# Changing a minibinder against ClpC1

The target was the ATP-dependent Clp protease ATP-binding subunit ClpC1, from Streptomycetaceae.

Target sequence: MFEFFTDRARHAVTLAQDEAIALGHDFIGTEHLLLGLAGTDRSTAGEVLRKQGVEQARIRQETLRILEAAGVATTGGQGAKDALSSLGIDVEEIQRKADDNFGPGAFQYPRPTYTQDATKALEQTLSEAHALGHDRFGTEHILLGLLAAGEGRGLDVLNALEVDRAGLREAVLARVAGGAS

Starting binder: MSEEEKLFEAVLERIGEIDEDLAERIEMLFEAAAIGIDLNDEDDLDYFYNNGKAILEKLRGEYEEKSPELADLIEILEEISKAEYEELKAKL

Modelled complex:
Amino acid sequence: MFEFFTDRARHAVTLAQDEAIALGHDFIGTEHLLLGLAGTDRSTAGEVLRKQGVEQARIRQETLRILEAAGVATTGGQGAKDALSSLGIDVEEIQRKADDNFGPGAFQYPRPTYTQDATKALEQTLSEAHALGHDRFGTEHILLGLLAAGEGRGLDVLNALEVDRAGLREAVLARVAGGAS
Amino acid sequence: MSEEEKLFEAVLERIGEIDEDLAERIEMLFEAAAIGIDLNDEDDLDYFYNNGKAILEKLRGEYEEKSPELADLIEILEEISKAEYEELKAKL
């Protein structure tokens, strides 16, 4: 089985997963991919984002603002409880039994999964790498794929921060032409 | 490599003979789902299986009218993935 992602790209994806968990989200969206990219030191995507003033802390703050306005819960466990309760499942009883038997916090909802928008951004990562003639996917390809996907909360964050997305793409491509990864 | 893994790769190879891009999309998305996963951890195993299932169901739906042959091959991947998951979970 090929390893498509570079070590830094894998780190960015790991950070995206960590950010979703830390924010209490039961999903990994393009906003989390963006956070992971911005948080990956010594990476092409991280450096381009930083030079455009799009630092991880700003992304996180704007992500929380957008999600709050949309009514998205900041705790993944609570969001899952709400969804199950709307289906008539007594989540509090299940939680209580788990807590009694195994201690507080023992009951866990499934780990976050990628949203459709995040999956599309990852699929576009493949297309962007192929367009450049690259066999490995770096942080630059994930960022290009996120931009090419055309929708998702990661793009909403960039828009809210007034980032020129075409300029961001050009900055990435300029660094790739210079041999950066 | 388990019998399920060999079967999964064989079906993927067959998909690639028909649609190389689709086979590559499946491989890439499964790699992304595997990042940070420890298959000896029951929660990670559940996460990996559920994520892989969602990927395959989405792609099968995309191909149902476009190419019933590819949709059938994707469904076979779903069955193999489930069989592998059940085998690994039983060992935990």

All structures and binding effects described here were predicted by a model, and none was measured in a laboratory.

## Y47->F

The first mutant carried Y47->F, in the binder's third helix, and its predicted affinity rose. The tyrosine had rested against target R111, P112 and T113. Phenylalanine kept R111 and P112, left T113, and reached target Q17 and I28. Nearby, binder N51 gained a hydrogen bond to the backbone of target Y114, while binder L29 met target L122.

The two rings differ only by a hydroxyl, which is costly to bury without a good partner. Removing it may have let the ring settle more comfortably. This mutant became the parent, the design on which further changes were made.

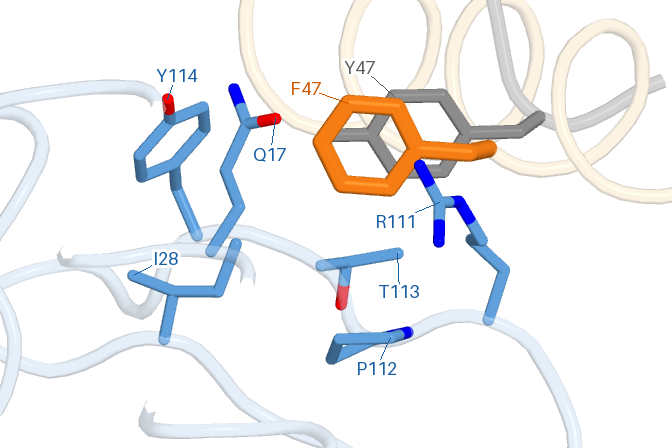
Y47->F is shown with the old side chain in gray, the new one in orange, and target residues including Q17, I28, R111 and P112 in blue. These views use one predicted model apiece and draw its polar contacts as dashes; the description keeps to bonds found in a majority of the models.

## E24->Q

In the second helix, E24->Q left predicted affinity about where it was. The glutamate had touched target F4 and L126 and formed a hydrogen bond with H130. Glutamine retained only the hydrogen bond, suggesting that neither the negative charge nor those other contacts mattered much. The parent kept E24.

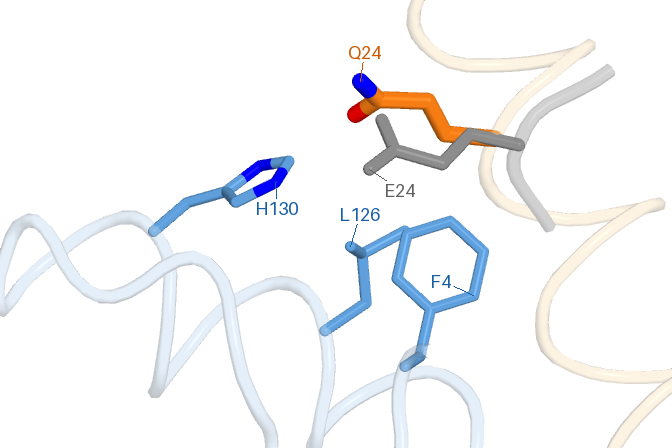
E24->Q is shown beside target F4, L126 and H130.

## D44->L

D44->L, in the third helix, made the design far less likely to bind, by the model. The aspartate had formed a salt bridge with target R111, and with leucine the binder could no longer be placed reliably. A hydrocarbon side chain cannot pair with arginine's charge, so losing that bridge was a plausible cause. D44 stayed.

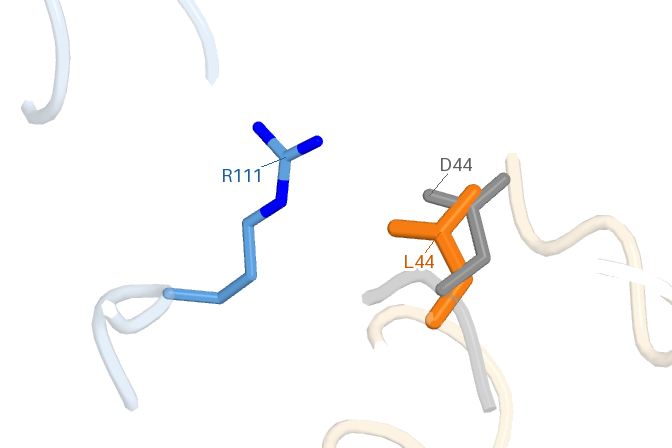
D44->L is shown with target R111.

## E24->P and E31->D

Predicted affinity fell when E24->P and E31->D were combined in the second helix. Binder E31 had lain against target E3, F4 and F5, accepted hydrogen bonds from the backbone of F4 and F5, and paired with R10. Aspartate, one carbon shorter, lost the F5 hydrogen bond and the R10 salt bridge. Binder P24 gave up target F4 and H130 and only grazed L126.

The shorter acid may have lacked reach, and proline may have disturbed the helix, but their effects could not be separated. Neither was kept.

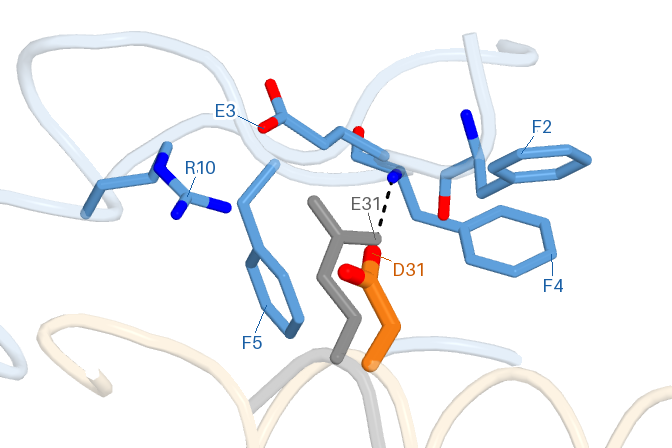
E31->D is shown with target E3, F4, F5 and R10.

## E27->A

The second-helix change E27->A was expected neither to help nor to hurt. Alanine preserved the glutamate's contact with target F4 and added F2, which binder L12 also reached. The long acidic side chain appeared dispensable here, but the added contacts brought no clear advantage, and the parent stood.

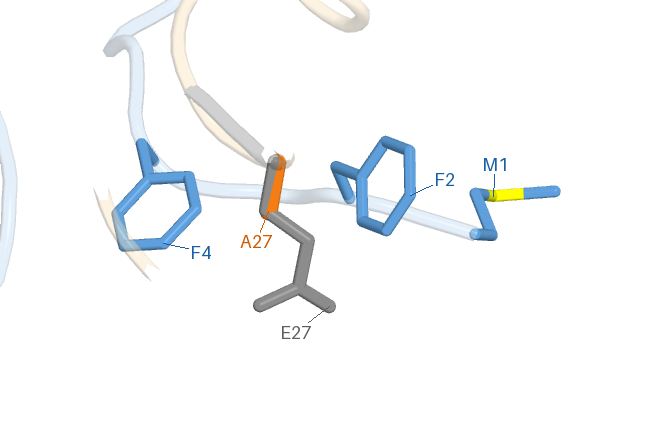
E27->A is shown near target M1, F2 and F4.

## E24->R and M28->R

With E24->R and M28->R, a turn apart on the second helix, predicted affinity fell sharply. The model found no dependable arrangement for the complex. In the parent, M28 had nestled among target F4, F5, L122 and F137, with binder E24 alongside at target F4, L126 and H130.

Putting a charge into that hydrophobic cluster would probably be costly, although neither arginine was tried alone. Both changes were dropped.

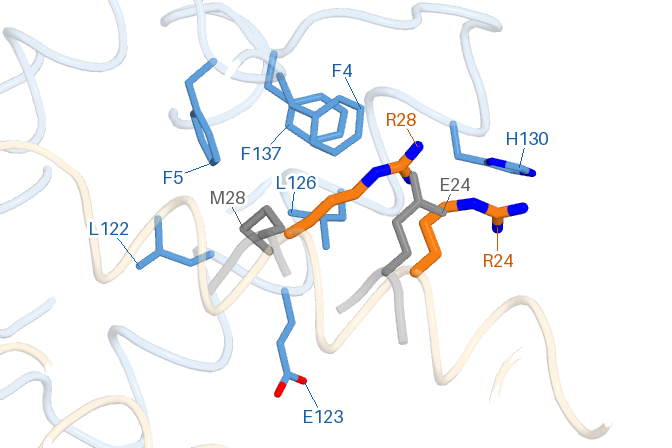
M28->R and E24->R are shown with target residues including F4, F5, L122, H130 and F137.

## E31->R

On its own, E31->R was expected to hurt greatly. The glutamate's bonds to target R10 and the backbone of F4 and F5 gave way to a complex too uncertain to interpret. Arginine cannot accept those backbone hydrogen bonds, and it would bring a positive charge toward R10. This site therefore seemed to depend on the acid, and E31 remained.

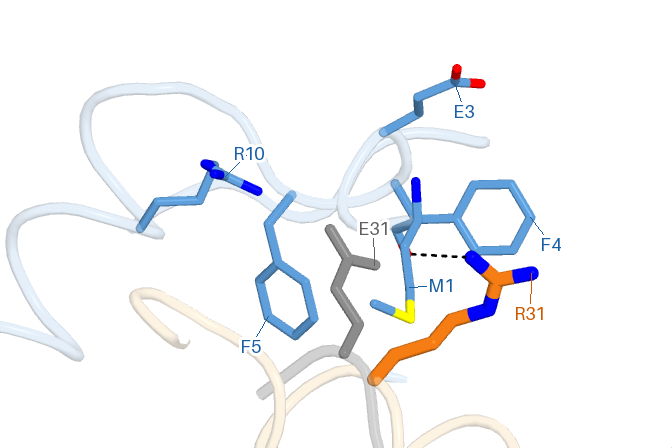
E31->R is shown with target E3, F4, F5 and R10.

## E9->Y and E31->T

The mutant combining E9->Y in the first helix with E31->T was much less likely to bind, by the model. Binder E9 had no consistent partner on the target, and tyrosine merely brushed target M1. Binder T31 lay against target F2, F4 and F5, but made none of the glutamate's hydrogen bonds and no salt bridge.

Those losses offered the likelier explanation, though a cost from the tyrosine could not be excluded. The parent was unchanged.

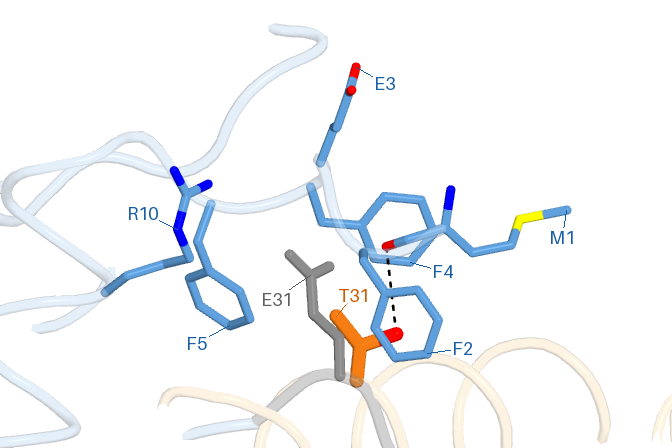
E31->T is shown among target F2, F4, F5 and R10.

## I37->Q

I37->Q, in the loop between the second and third helices, raised predicted affinity. Isoleucine had made no lasting contact with the target, whereas glutamine formed a hydrogen bond with target Q17. Binder I35 also reached target F5, and binder E62 no longer sat close to the like charge of target E123. Binder L29 and K58 lost touch with target L122 and T119, respectively.

An amide can both donate and accept hydrogen bonds, which probably suited this polar patch. The mutant, carrying F47 and Q37, became the parent.

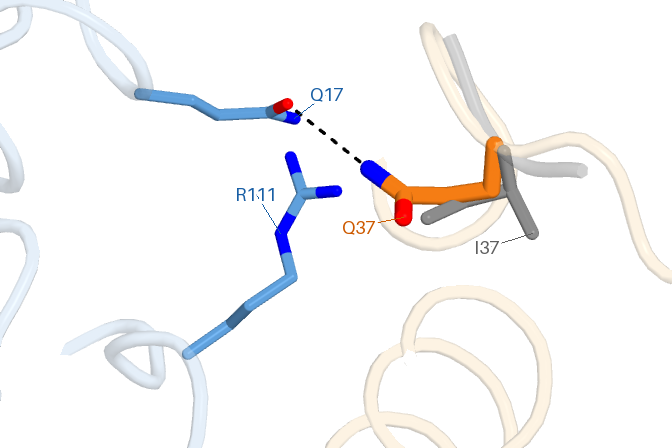
I37->Q is shown with target Q17 and R111.

## F30->M

F30->M, in the second helix, left the design about as likely to bind, by the model. Phenylalanine had no regular contact with the target, while the more flexible methionine reached target F2. As with E27->A, touching F2 brought no evident reward, and the change was not adopted.

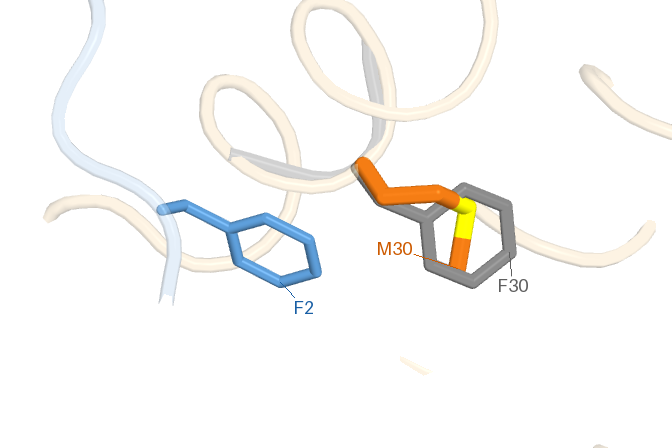
F30->M is shown next to target F2.

## E24->Q and A32->V

Together, the second-helix changes E24->Q and A32->V were expected to help. Binder Q24 again kept only its hydrogen bond to target H130. Binder A32 had touched target F5 and made a backbone hydrogen bond to Y114. Valine lost that bond but fitted against F5, Y114 and L122. Elsewhere, binder K58 regained target T119, binder I35 left target F5, and binder E62 was again near target E123.

Because E24->Q alone had been neutral in an earlier parent, valine probably supplied the gain by filling hydrophobic space that alanine left open. Both changes joined F47 and Q37 in the new parent.

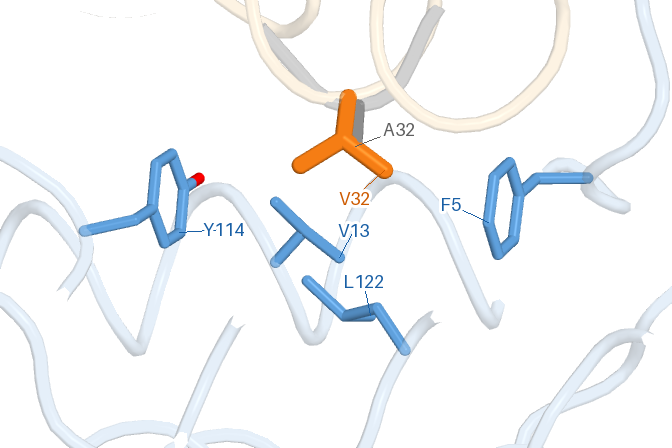
A32->V is shown among target F5, V13, Y114 and L122.

## E27->F and E31->K

Pairing E27->F with E31->K sent predicted affinity steeply down. Binder E27 had leaned on target F2 and F4, but phenylalanine only skimmed E3. Lysine lost the whole network of binder E31 and hardly reached target F4. Along the same helix, binder Q24, R25 and M28 lost contacts with target H130, L126 and F4, respectively.

The result resembled the earlier charge reversal at position 31, although the phenylalanine may have contributed. Neither change was carried forward.

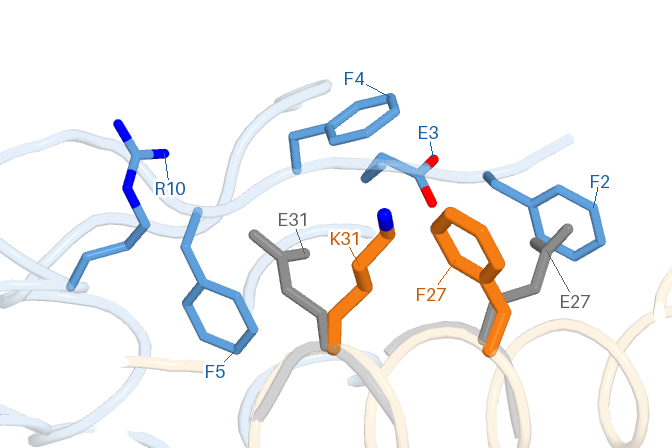
E31->K and E27->F are shown with target F2, E3, F4, F5 and R10.

## Q24->T

Predicted affinity held roughly steady with Q24->T. Threonine exchanged the hydrogen bond to target H130 for contacts with F4 and L126. Glutamate, glutamine and threonine had thus all been tolerated at binder position 24, suggesting that either kind of contact could serve. The parent kept Q24.

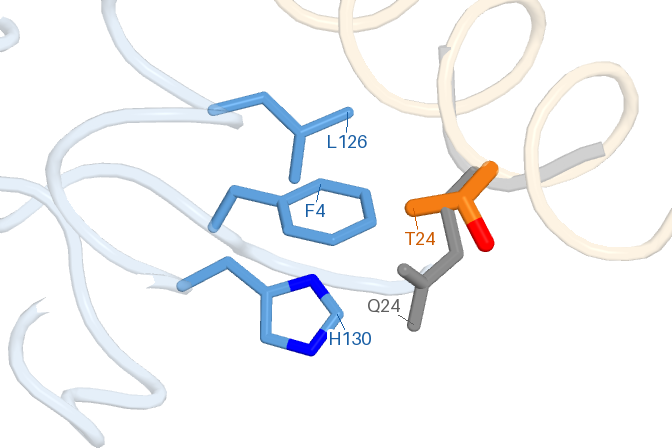
Q24->T is shown beside target F4, L126 and H130.

## Q37->G

The loop change Q37->G was expected to hurt badly. In this parent, the glutamine formed hydrogen bonds with both target Q17 and R111, and glycine retained only a faint contact with R111. Binder F47 also lost target Q17, and binder N51 no longer pressed against target Y114.

Removing the amide, perhaps along with loosening the loop, seemed to unsettle the neighboring contacts. Q37 was retained.

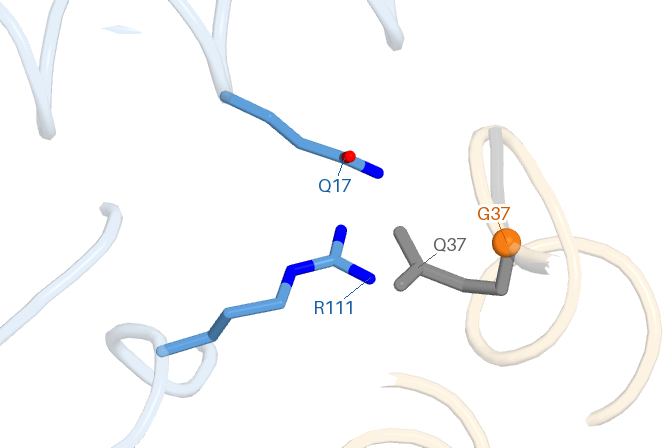
Q37->G is shown with target Q17 and R111.

## K58->E

K58->E reversed a charge in the third helix, and predicted affinity scarcely moved. Lysine had touched target T119 and formed a salt bridge with E123. Glutamate instead lay against target Q116 and made a hydrogen bond to it, while binder E62 ceased to crowd target E123.

The new bond and reduced repulsion may have offset the lost bridge, or the bridge may have been worth little. K58 stayed.

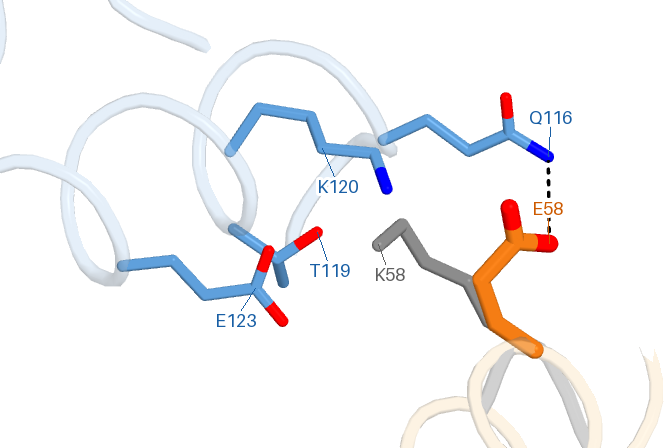
K58->E is shown near target Q116, T119, K120 and E123.

## Q37->I

Q37->I restored the starting residue and made the design far less likely to bind, by the model. The hydrogen bonds to target Q17 and R111 disappeared, leaving a glancing contact with R111. As with glycine, binder F47 lost target Q17 and binder N51 lost its close fit against target Y114.

Since a bulky side chain fared as poorly as none, the polar amide was probably what mattered, more than size or loop stiffness. The change was rejected.

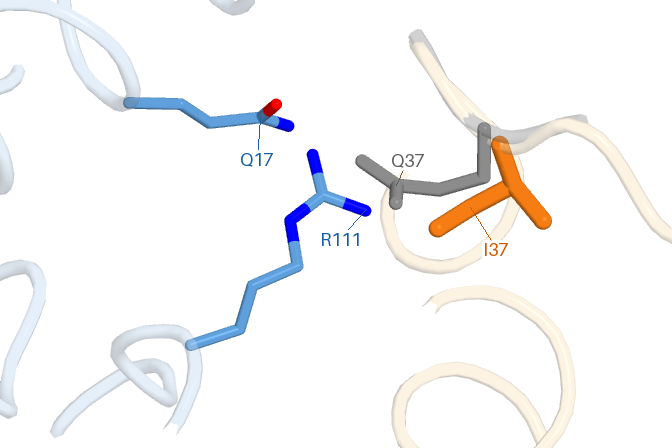
Q37->I is shown beside target Q17 and R111.

## E31->Y and N51->R

A large fall in predicted affinity followed E31->Y with N51->R in the third helix. Tyrosine lay against target M1, F2 and F5 without any of the glutamate's polar bonds. Arginine still touched target Y114, but lost the asparagine's hydrogen bond to that residue's backbone and its contact with T113. Binder Q24 also lost its bond to target H130.

Both changes removed hydrogen bonds to the target backbone, so either could have been responsible. Neither was kept.

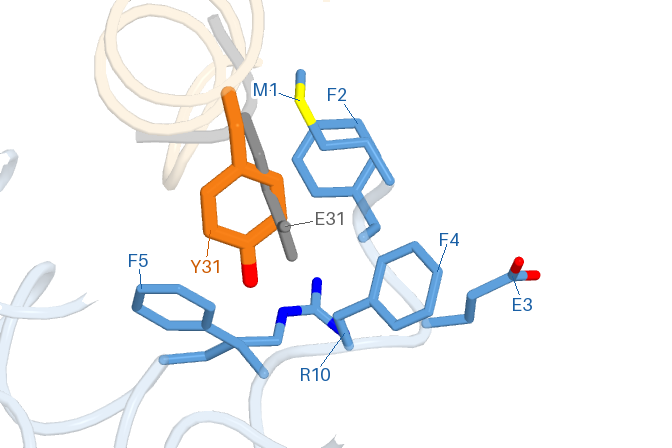
E31->Y is shown with target residues including M1, F2, F5 and R10.

## The best design and what the target favored

The best design carried E24->Q, A32->V, I37->Q and Y47->F. By the model, it was far more likely to bind than the starting binder, and its interface was predicted with confidence.

Final binder: MSEEEKLFEAVLERIGEIDEDLAQRIEMLFEVAAIGQDLNDEDDLDFFYNNGKAILEKLRGEYEEKSPELADLIEILEEISKAEYEELKAKL

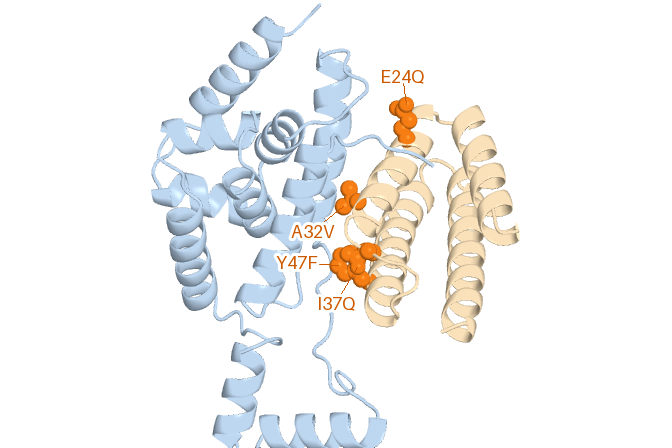
The final complex is shown with the target in pale blue, the binder in pale orange, and side chains that differ from the start as orange spheres.

The predictions favored a hydrophobic center with well-placed polar groups around it. Binder M28 and V32 filled the patch formed by target F4, F5, Y114, L122 and F137. At binder position 47, a ring without a hydroxyl was preferred beside target I28, R111 and P112.

Among the polar positions, the model favored glutamate at 31, reaching target R10 and the backbone of F4 and F5; glutamine at 37, bonding to target Q17 and R111; and aspartate at 44, paired with target R111. Binder N51 bonded to the backbone of target Y114, though its contribution was never isolated. Binder positions 24, 27, 30 and 58 each tolerated at least one replacement without clear gain.

The changes to avoid, by these predictions, were a positive charge at 31, glycine or isoleucine at 37, and leucine at 44. Every mutant lacking E31 fared worse, even the one that kept an acid there. Proline at 24 and arginine at 24, 28 or 51 were also suspect, as was phenylalanine at 27, but each appeared only alongside another change.